# Tuning an antibody Fv against a winged helix-turn-helix protein

The starting design is an antibody Fv that sits across helices and neighboring loops of a winged helix-turn-helix domain-containing protein from Eubacteriales, with VH making most of the contacts. The structures are computed, and each outcome reflects a predicted interface score, not a measured affinity.

Target: MQWQNEADVLWYGAVCVQLSTQRVFVQGQAVHLAPMEYCLLCYLLQHQGQILSRRELFLQVWGAPAGLKTRTLDAHVHALRKKLALGGRLETVFRVGYRLRLPAEAGAAPAAAPAGSAKP

Starting Fv: VH: QVQLVQSGAEVKKPGSSVKVSCKASGYTSLLYSTNWVRQAPGQGLEYLGIIYAVNLVPNYNEKFKGRVTITADKSTSTAYMELSSLRSEDTAVYYCARSHRFVILRSSGTFVWGQGTMVTVSS VL: DVVMTQSPLSLPVTLGQPASISCRSSQSVLLSKRYTYLYWFQQRPGQSPRRLIYQASNRASGVPDRFSGSGSGTDFTLKISRVEAEDVGVYYCMQQLLFPGTFGQGTKLEIK

This is the structural model for those sequences.
């Protein structure tokens, strides 16, 4: 199920996002996300399977022009991988940005490693 | 479904300040941003600035930088725009508008406008 | 700032006939070759603006299907297939890719 309205629940494997309360769960256990981590997660969930450039992520999630403090994005991605046990399902696309793999893809994916390889 | 209700009309003297409020009824979200736009009588729309709900960081149109202050209070779901050093050319209807941070959403939840607040600056 | 230029600025139309409004941006408002940060708003006399079109071509909820948007990059068009009396008002295009957001001058649609 994708976005239907602002009150919907988003699912990604064991990850559940309650939009109305802005709470996040992994296997039913609440997980605390910083506000920008939450915003980034919601954007990634909305665009599952799509390669999202760094410029797009900064503009859409932070509301800022591309190139401003590039390490901020990387730190938030690292936090999401760790807090939500996403591993390689939240994929680094070398020299481009990031992609949250489709759940069926991720379920069969190899061991999660933030590889340096990019694939257009 | 989301409604934006703005504070009432104001009459101000040159050199003073005005603070317009914009309260969202119903659902609140870190995913919204509040835009401020004005319209002088018989004129087009002019963008003042924005505040992001996620981090409460404003961004201002450089034309108004130094005179405009945009803030928000999450607990009351209210955004504020304050314009200082008022001049007669600041006479306008001031609108708030909520936009979704993710312009590509399929839902029609983007760009909901408040009813407007008339600010008249006269001596 | 991105300059948004609308034409015509005044558009008298016979009831039931089509109408077309052009909007040109001074810079591309297309992000990543996928997302067009172009909106159309309608402002009826005495009212707040209301959304019509987002992402250049998507109708907002509750907007009649006689309204359609098209275009890409820098050139955009709003069309009304059959103008009705309730369509009287001023139409604005807006971009929000590059801060600050900017509006066209407005096109006043009138029934002649």
């Amino acid at each position: 199920m994708q976005w239907q309205n602002e009150a919907d629940v988003l699912w990604y494997g064991a990850v559940c996002v309650q939009l109305s309360t802005q709470r996040v769960f992994v296997q039913g256990q609440a997980v605390h996300l910083a506000p920008m981590e939450y915003c980034l997660l919601c954007y990634l969930l909305q665009h599952q399977g799509q390669i999202l450039s760094r410029r797009e992520l900064f503009l859409q999630v932070w509301g800022a022009p591309a190139g401003l403090k590039t390490r901020t994005l990387d730190a938030h991605v690292h936090a999401l991988r760790k807090k939500l046990a996403l591993g390689g399902r939240l994929e680094t696309v070398f020299r481009v940005g990031y992609r949250l793999r489709l759940p069926a893809e991720a379920g069969a994916a190899p061991a999660a490693a933030p590889a340096g390889s990019a694939k257009p | 479904q989301v409604q934006l209700v703005q504070s009432g009309a104001e009459v101000k003297k040159p050199g003073s300040s005005v603070k317009v409020s914009c309260k969202a009824s119903g659902y609140t979200s870190l995913l919204y941003s509040t835009n401020w736009v004005r319209q002088a009588p018989g004129q087009g729309l002019e963008y003042l600035g924005i505040i992001y709900a996620v981090n409460l960081v404003p961004n201002y149109n450089e034309k108004f930088k130094g005179r405009v202050t945009i803030t928000a209070d999450k607990s009351t779901s209210t955004a504020y725009m304050e314009l200082s050093s008022l001049r007669s050319e600041d006479t306008a209807v001031y609108y708030c508008a909520r936009s979704h941070r993710f312009v590509i959403l399929r839902s029609s939840g983007t760009f909901v406008w408040g009813q407007g607040t008339m600010v008249t600056v006269s001596s | 700032d991105v300059v948004m230029t609308q034409s015509p600025l005044s558009l008298p139309v016979t009831l039931g006939q089509p109408a077309s409004i052009s909007c040109r941006s001074s810079q591309s408002v297309l992000l990543s070759k996928r997302y067009t940060y172009l909106y159309w708003f309608q402002q009826r006399p005495g009212q707040s603006p209301r959304r019509l079109i987002y992402q250049a071509s998507n109708r907002a909820s509750g907007v009649p299907d006689r309204f359609s948007g098209s275009g890409s990059g820098t050139d955009f068009t709003l069309k009304i297939s059959r103008v009705e009396a309730e369509d009287v008002g001023v139409y604005y295009c807006m971009q929000q890719l590059l801060f600050p957001g900017t509006f066209g001058q407005g096109t006043k649609l009138e029934i002649k």

Numbering is sequential along each chain. VH Leu31 and Phe102 cover target Cys39 and Cys42, with Phe102 also reaching target Tyr43. Nearby, VH Val54 rests against target Pro35 and Met36, while VH Tyr27, Leu30 and Arg101 supply hydrogen bonds. VL Leu31 and Tyr35 meet target Glu56 and His47, respectively. Each design below is compared with its parent, the best design so far.

## Design 1

VH p.Tyr52Leu gives a better predicted binder and becomes the parent. The tyrosine lies against target Gly63, whereas leucine only grazes target Trp62 and Gly63. A smaller side chain may fit more easily here, though the contacts show no clear source of the gain.

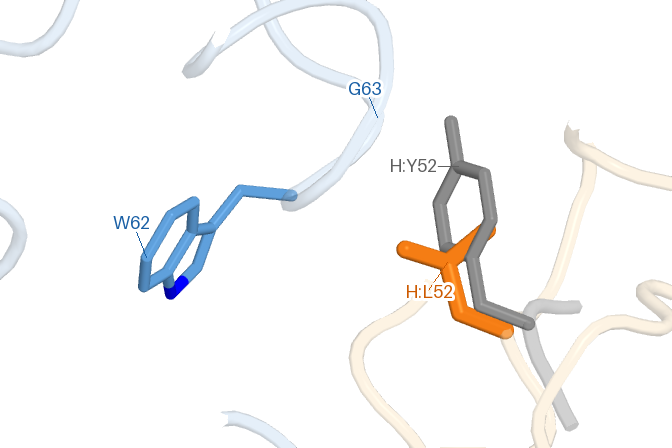
VH p.Tyr52Leu beside target Trp62 and Gly63, with the old side chain gray, the new one orange and target residues blue. Each close-up shows one of several predicted models, with close polar atoms joined by dashes; the text follows the consensus of the predictions, so the two can differ.

## Design 2

VL p.Leu31Tyr with VL p.Lys33Asn is disfavored by the calculation, so the parent stays. VL Leu31 touches target Glu56 and Gln60; tyrosine keeps Glu56 and hydrogen-bonds to its backbone, but loses Gln60. VL position 33 makes no lasting contact with either side chain. Although VH Asn55 also gains contact with target Met36, the new interactions do not add up to an improvement.

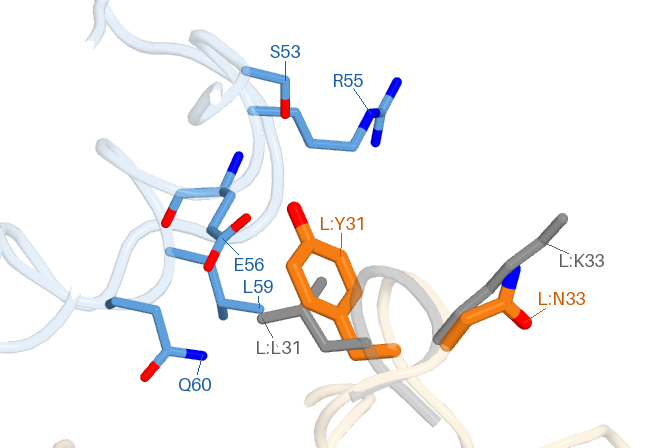
VL p.Leu31Tyr and p.Lys33Asn near target Glu56 and Gln60.

## Design 3

Combining VH p.Ser33Ala with VL p.Leu31Tyr and VL p.Lys33Asn is superior by the score, and all three carry forward. The pose shifts, and VL Tyr31 now lies against target His47 and Glu56, hydrogen-bonding to the latter. VH Asn55 again reaches target Met36, while VL Ser32 loses its hydrogen bond to target Glu56.

Only VH p.Ser33Ala separates this from design 2, so it makes the difference in this background. Neither serine nor alanine steadily touches the target, which suggests an indirect effect, perhaps on how the loops settle.

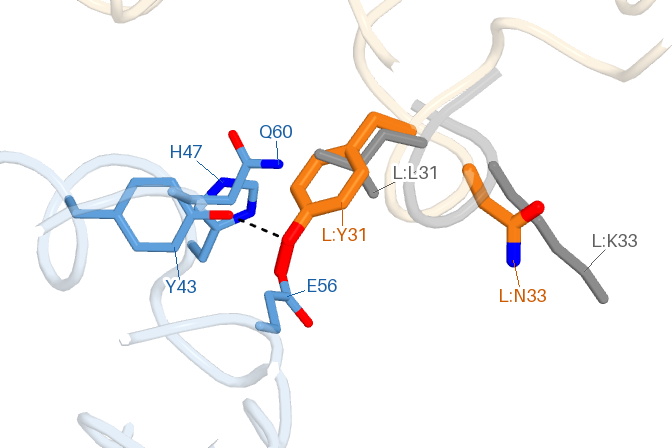
VL p.Leu31Tyr and p.Lys33Asn near target Tyr43, His47, Glu56 and Gln60, with the old binder laid onto the new pose.

## Design 4

VH p.Leu30Phe, p.Arg101Ser and p.Leu105Met together make a far poorer predicted binder and are dropped. In the parent, VH Leu30 fits against target Gln22, Pro35 and Tyr38, VH Arg101 hydrogen-bonds to the backbone of target Gln60 and Val61, and VH Leu105 touches target Leu19. The variant cannot be placed reliably. Serine is probably too short to replace arginine's bonds, and phenylalanine may crowd its site, but neither effect is isolated.

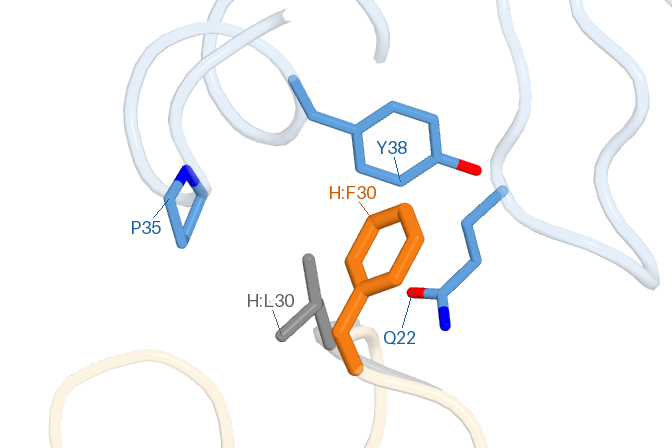
VH p.Leu30Phe near target Gln22, Pro35 and Tyr38, with the variant laid onto the parent's pose.

## Design 5

VH p.Phe102Tyr is inferior by the score, so phenylalanine stays. The ring still meets target Cys42 and Tyr43 but loses Cys39, and VH Asn55 comes away from target Met36. The added hydroxyl likely suits this largely nonpolar patch poorly, since burying a polar group without a partner is costly.

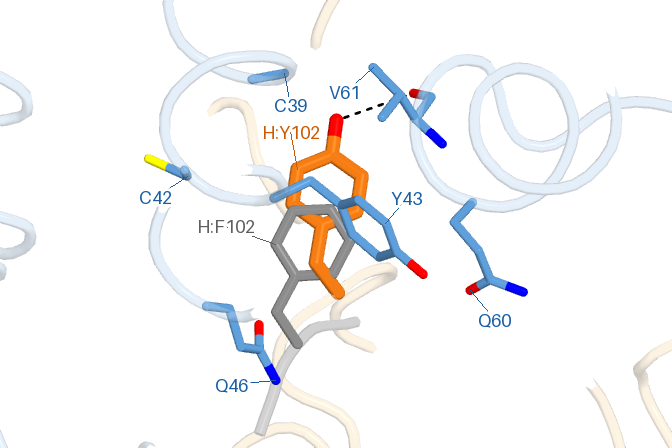
VH p.Phe102Tyr among target Cys39, Cys42, Tyr43 and Gln46.

## Design 6

With VH p.Leu105His and VL p.Tyr37Phe, the Fv is a poorer predicted binder, and neither is kept. The pose moves, and VH position 105 trades target Leu19 for Glu6. VL position 37 remains marginal, brushing target Gln60 instead of Gln46. Losing the hydrophobic contact between leucines is a plausible cost, although the VL mutation may contribute.

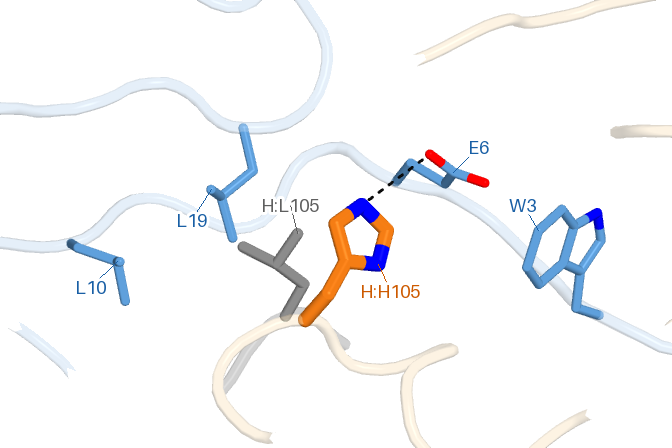
VH p.Leu105His near target Trp3, Glu6, Leu10 and Leu19.

## Design 7

VH p.Leu52Tyr, p.Leu56Gly and p.Arg106Gly are strongly disfavored as a set, leaving the parent in place. VH Arg106 lies along target Asn5 and Glu6 and hydrogen-bonds to their backbone; glycine does neither. The restored VH Tyr52 has no stable contact, and VH position 56 has none before or after. The Fv also shifts, and VH Asn59 loses its bond to the backbone of target Gly63. Lost bonds and the flexibility of the new glycines could both matter.

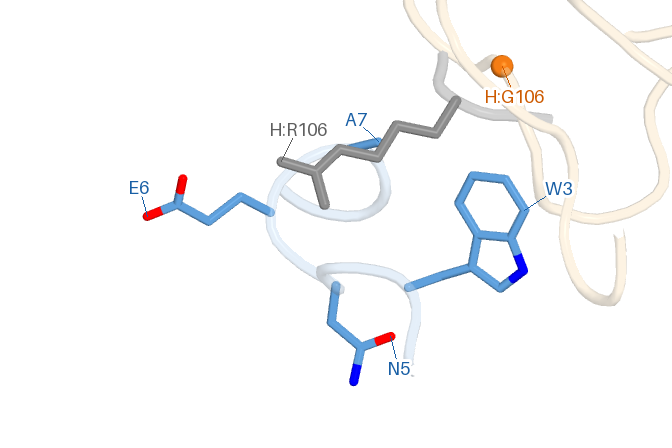
VH p.Arg106Gly beside target Trp3, Asn5, Glu6 and Ala7.

## Design 8

This design carries VH p.Ser29Tyr, VH p.Asn55Met and VL p.Tyr35Ser, and it is far inferior by the score. In the parent, which stays, VH Ser29 skims target Gln22, while VH Asn55 touches target Met36 and bonds to the backbone of target Trp62. VL Tyr35 covers target Gln46 and His47, bonding to the Gln46 backbone. The variant has no dependable placement, but methionine lacks asparagine's amide and serine lacks tyrosine's reach, so both bonds are plausibly lost.

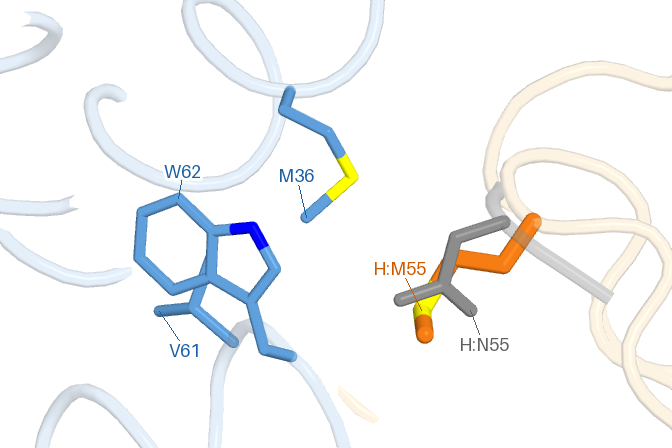
VH p.Asn55Met near target Met36, Val61 and Trp62.

## Design 9

VH p.Leu31Ile, p.Leu52Phe and p.Asn59Asp yield a much poorer predicted binder and are discarded. The parent's VH Leu31 nestles against target Tyr38, Cys39 and Cys42, VH Leu52 brushes target Val61 through Gly63, and VH Asn59 bonds to the Gly63 backbone. The new pose is too uncertain to read. Isoleucine's altered branching, phenylalanine's bulk and aspartate's lack of a side-chain hydrogen-bond donor are all possible causes.

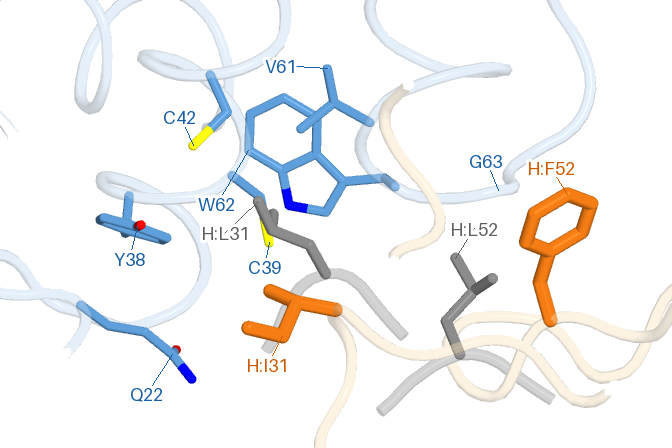
VH p.Leu31Ile and p.Leu52Phe near target Tyr38, Cys39, Cys42 and Trp62.

## Design 10

VH p.Ser29Thr plus VL p.Tyr37Arg is about level with the parent by the score and is not adopted. Threonine turns a faint contact with target Gln22 into a hydrogen bond, while arginine gives up tyrosine's light touch on target Gln46. Either these positions matter little or the effects cancel.

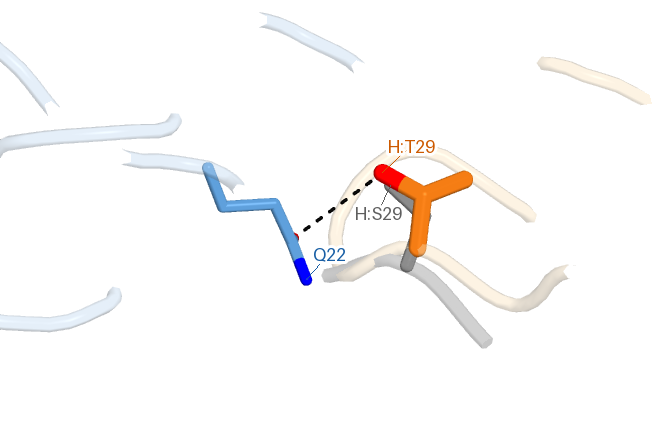
VH p.Ser29Thr beside target Gln22.

## Design 11

VH p.Val103Ala with VH p.Leu105Ile is favored by the calculation, making a new parent. VH position 103 bonds to target Gln46 through its own backbone, so alanine preserves that interaction. VH Ile105 keeps target Leu19 and adds Cys42, and VH Val57 gains target Pro65. Broader nonpolar packing may explain the improvement, though the two mutations cannot be separated.

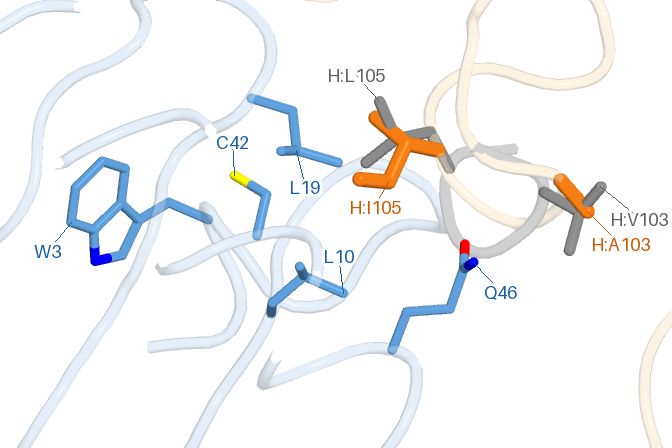
VH p.Leu105Ile and p.Val103Ala near target Leu19, Cys42 and Gln46.

## Design 12

VH p.Val54Ile alone makes a far poorer predicted binder, so valine stays. Both residues contact target Pro35, Met36 and Cys39. Elsewhere, however, VH Leu30 loses target Tyr38 and VH Val57 loses target Pro65. The site seems already full, so one extra carbon may nudge neighboring residues off the surface.

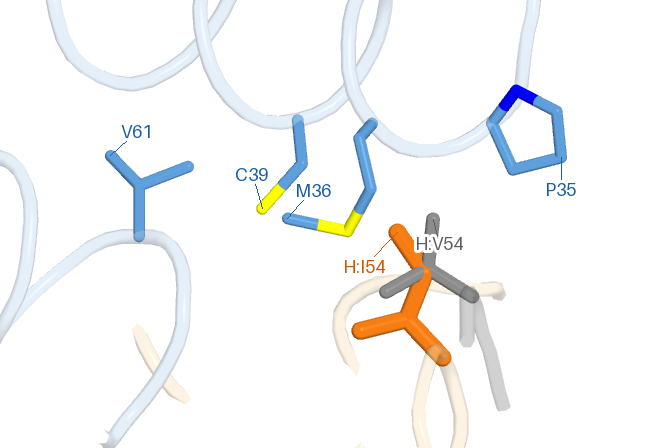
VH p.Val54Ile among target Pro35, Met36, Cys39 and Val61.

## Design 13

VH p.Leu52Met, p.Phe102Leu and p.Ile104Thr are together far inferior by the score, and the parent stands. VH Met52 makes firmer contact with target Gly63. VH Leu102 keeps target Cys42 and gains Gln46, but loses Cys39 and Tyr43. VH Thr104 still hydrogen-bonds to target Gln46 but lacks isoleucine's packing there. As in design 5, replacing phenylalanine accompanies loss of the Cys39 contact, making it a suspect but not a proven cause.

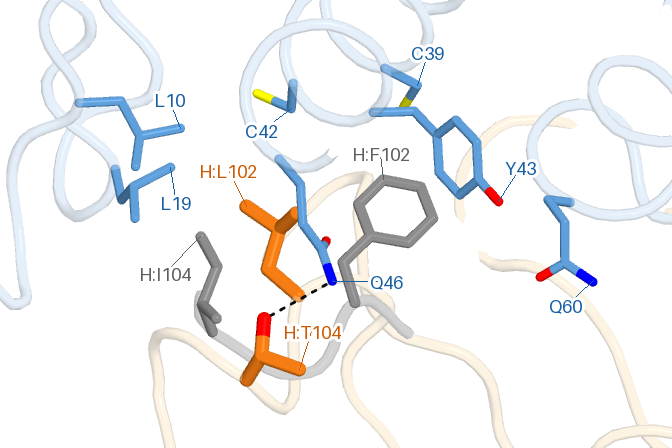
VH p.Phe102Leu and p.Ile104Thr near target Cys39, Cys42, Tyr43 and Gln46.

## Design 14

Pairing VH p.Asn55Trp with VH p.Val57Thr is heavily disfavored, and neither carries forward. The parent's VH Asn55 links target Met36 and the Trp62 backbone, while VH Val57 covers target Gly63 and Pro65. No trustworthy arrangement emerges for the variant. Tryptophan may be too bulky, and threonine's hydroxyl may be a poor match for the proline ring.

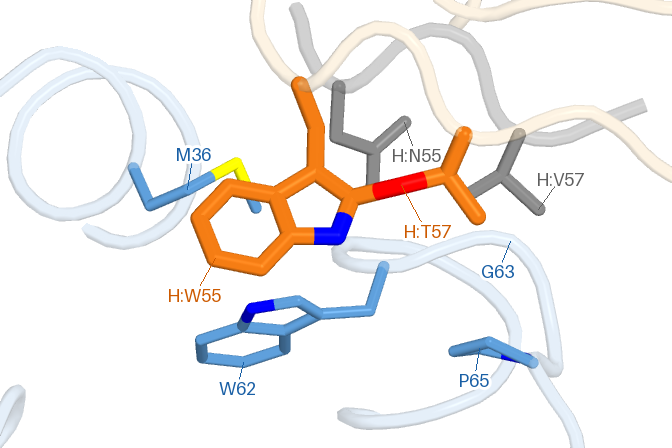
VH p.Asn55Trp and p.Val57Thr near target Met36, Trp62, Gly63 and Pro65.

## What this target wants from a binder

Design 11 is the best overall and a far better predicted binder than the start, with moderate confidence in its modelled interface. It carries VH p.Ser33Ala, p.Tyr52Leu, p.Val103Ala and p.Leu105Ile, plus VL p.Leu31Tyr and p.Lys33Asn.

Final Fv: VH: QVQLVQSGAEVKKPGSSVKVSCKASGYTSLLYATNWVRQAPGQGLEYLGIILAVNLVPNYNEKFKGRVTITADKSTSTAYMELSSLRSEDTAVYYCARSHRFAIIRSSGTFVWGQGTMVTVSS VL: DVVMTQSPLSLPVTLGQPASISCRSSQSVLYSNRYTYLYWFQQRPGQSPRRLIYQASNRASGVPDRFSGSGSGTDFTLKISRVEAEDVGVYYCMQQLLFPGTFGQGTKLEIK

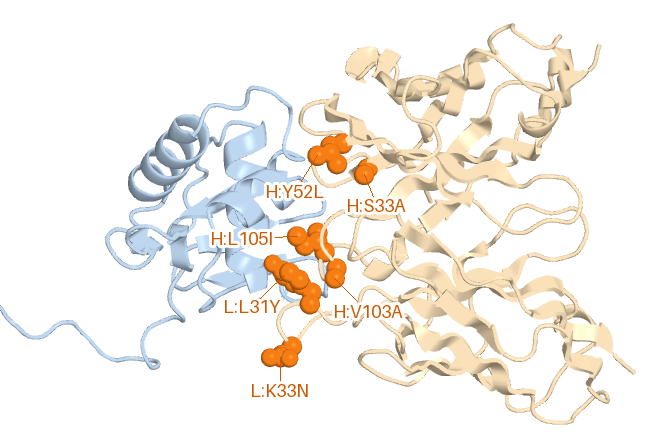
The final complex, with the target pale blue, the binder pale orange and side chains that differ from the start as orange spheres.

The predictions favor a closely fitted hydrophobic center on the target helix from Pro35 to Tyr43. That means leucines at VH 30 and 31, a compact valine at VH 54, phenylalanine at VH 102 and an aliphatic residue at VH 105. They also prefer leucine over tyrosine at VH 52 and, in the background tested, alanine at VH 33.

Around that center, the favored model uses side chains that hydrogen-bond to the target's backbone: VH Tyr27, Asn55, Asn59 and Arg101, and VL Tyr35. The backbone of VH 103 and 104 engages target Gln46, VL Tyr31 bonds to target Tyr43 and Glu56, and VH Arg106 forms a salt bridge with target Asp8.

The clearest things to avoid are extra bulk at VH 54 and a ring hydroxyl at VH 102, each disfavored on its own. The predictions also argue against replacing the surrounding hydrogen-bonding side chains, though that evidence comes only from combined mutations.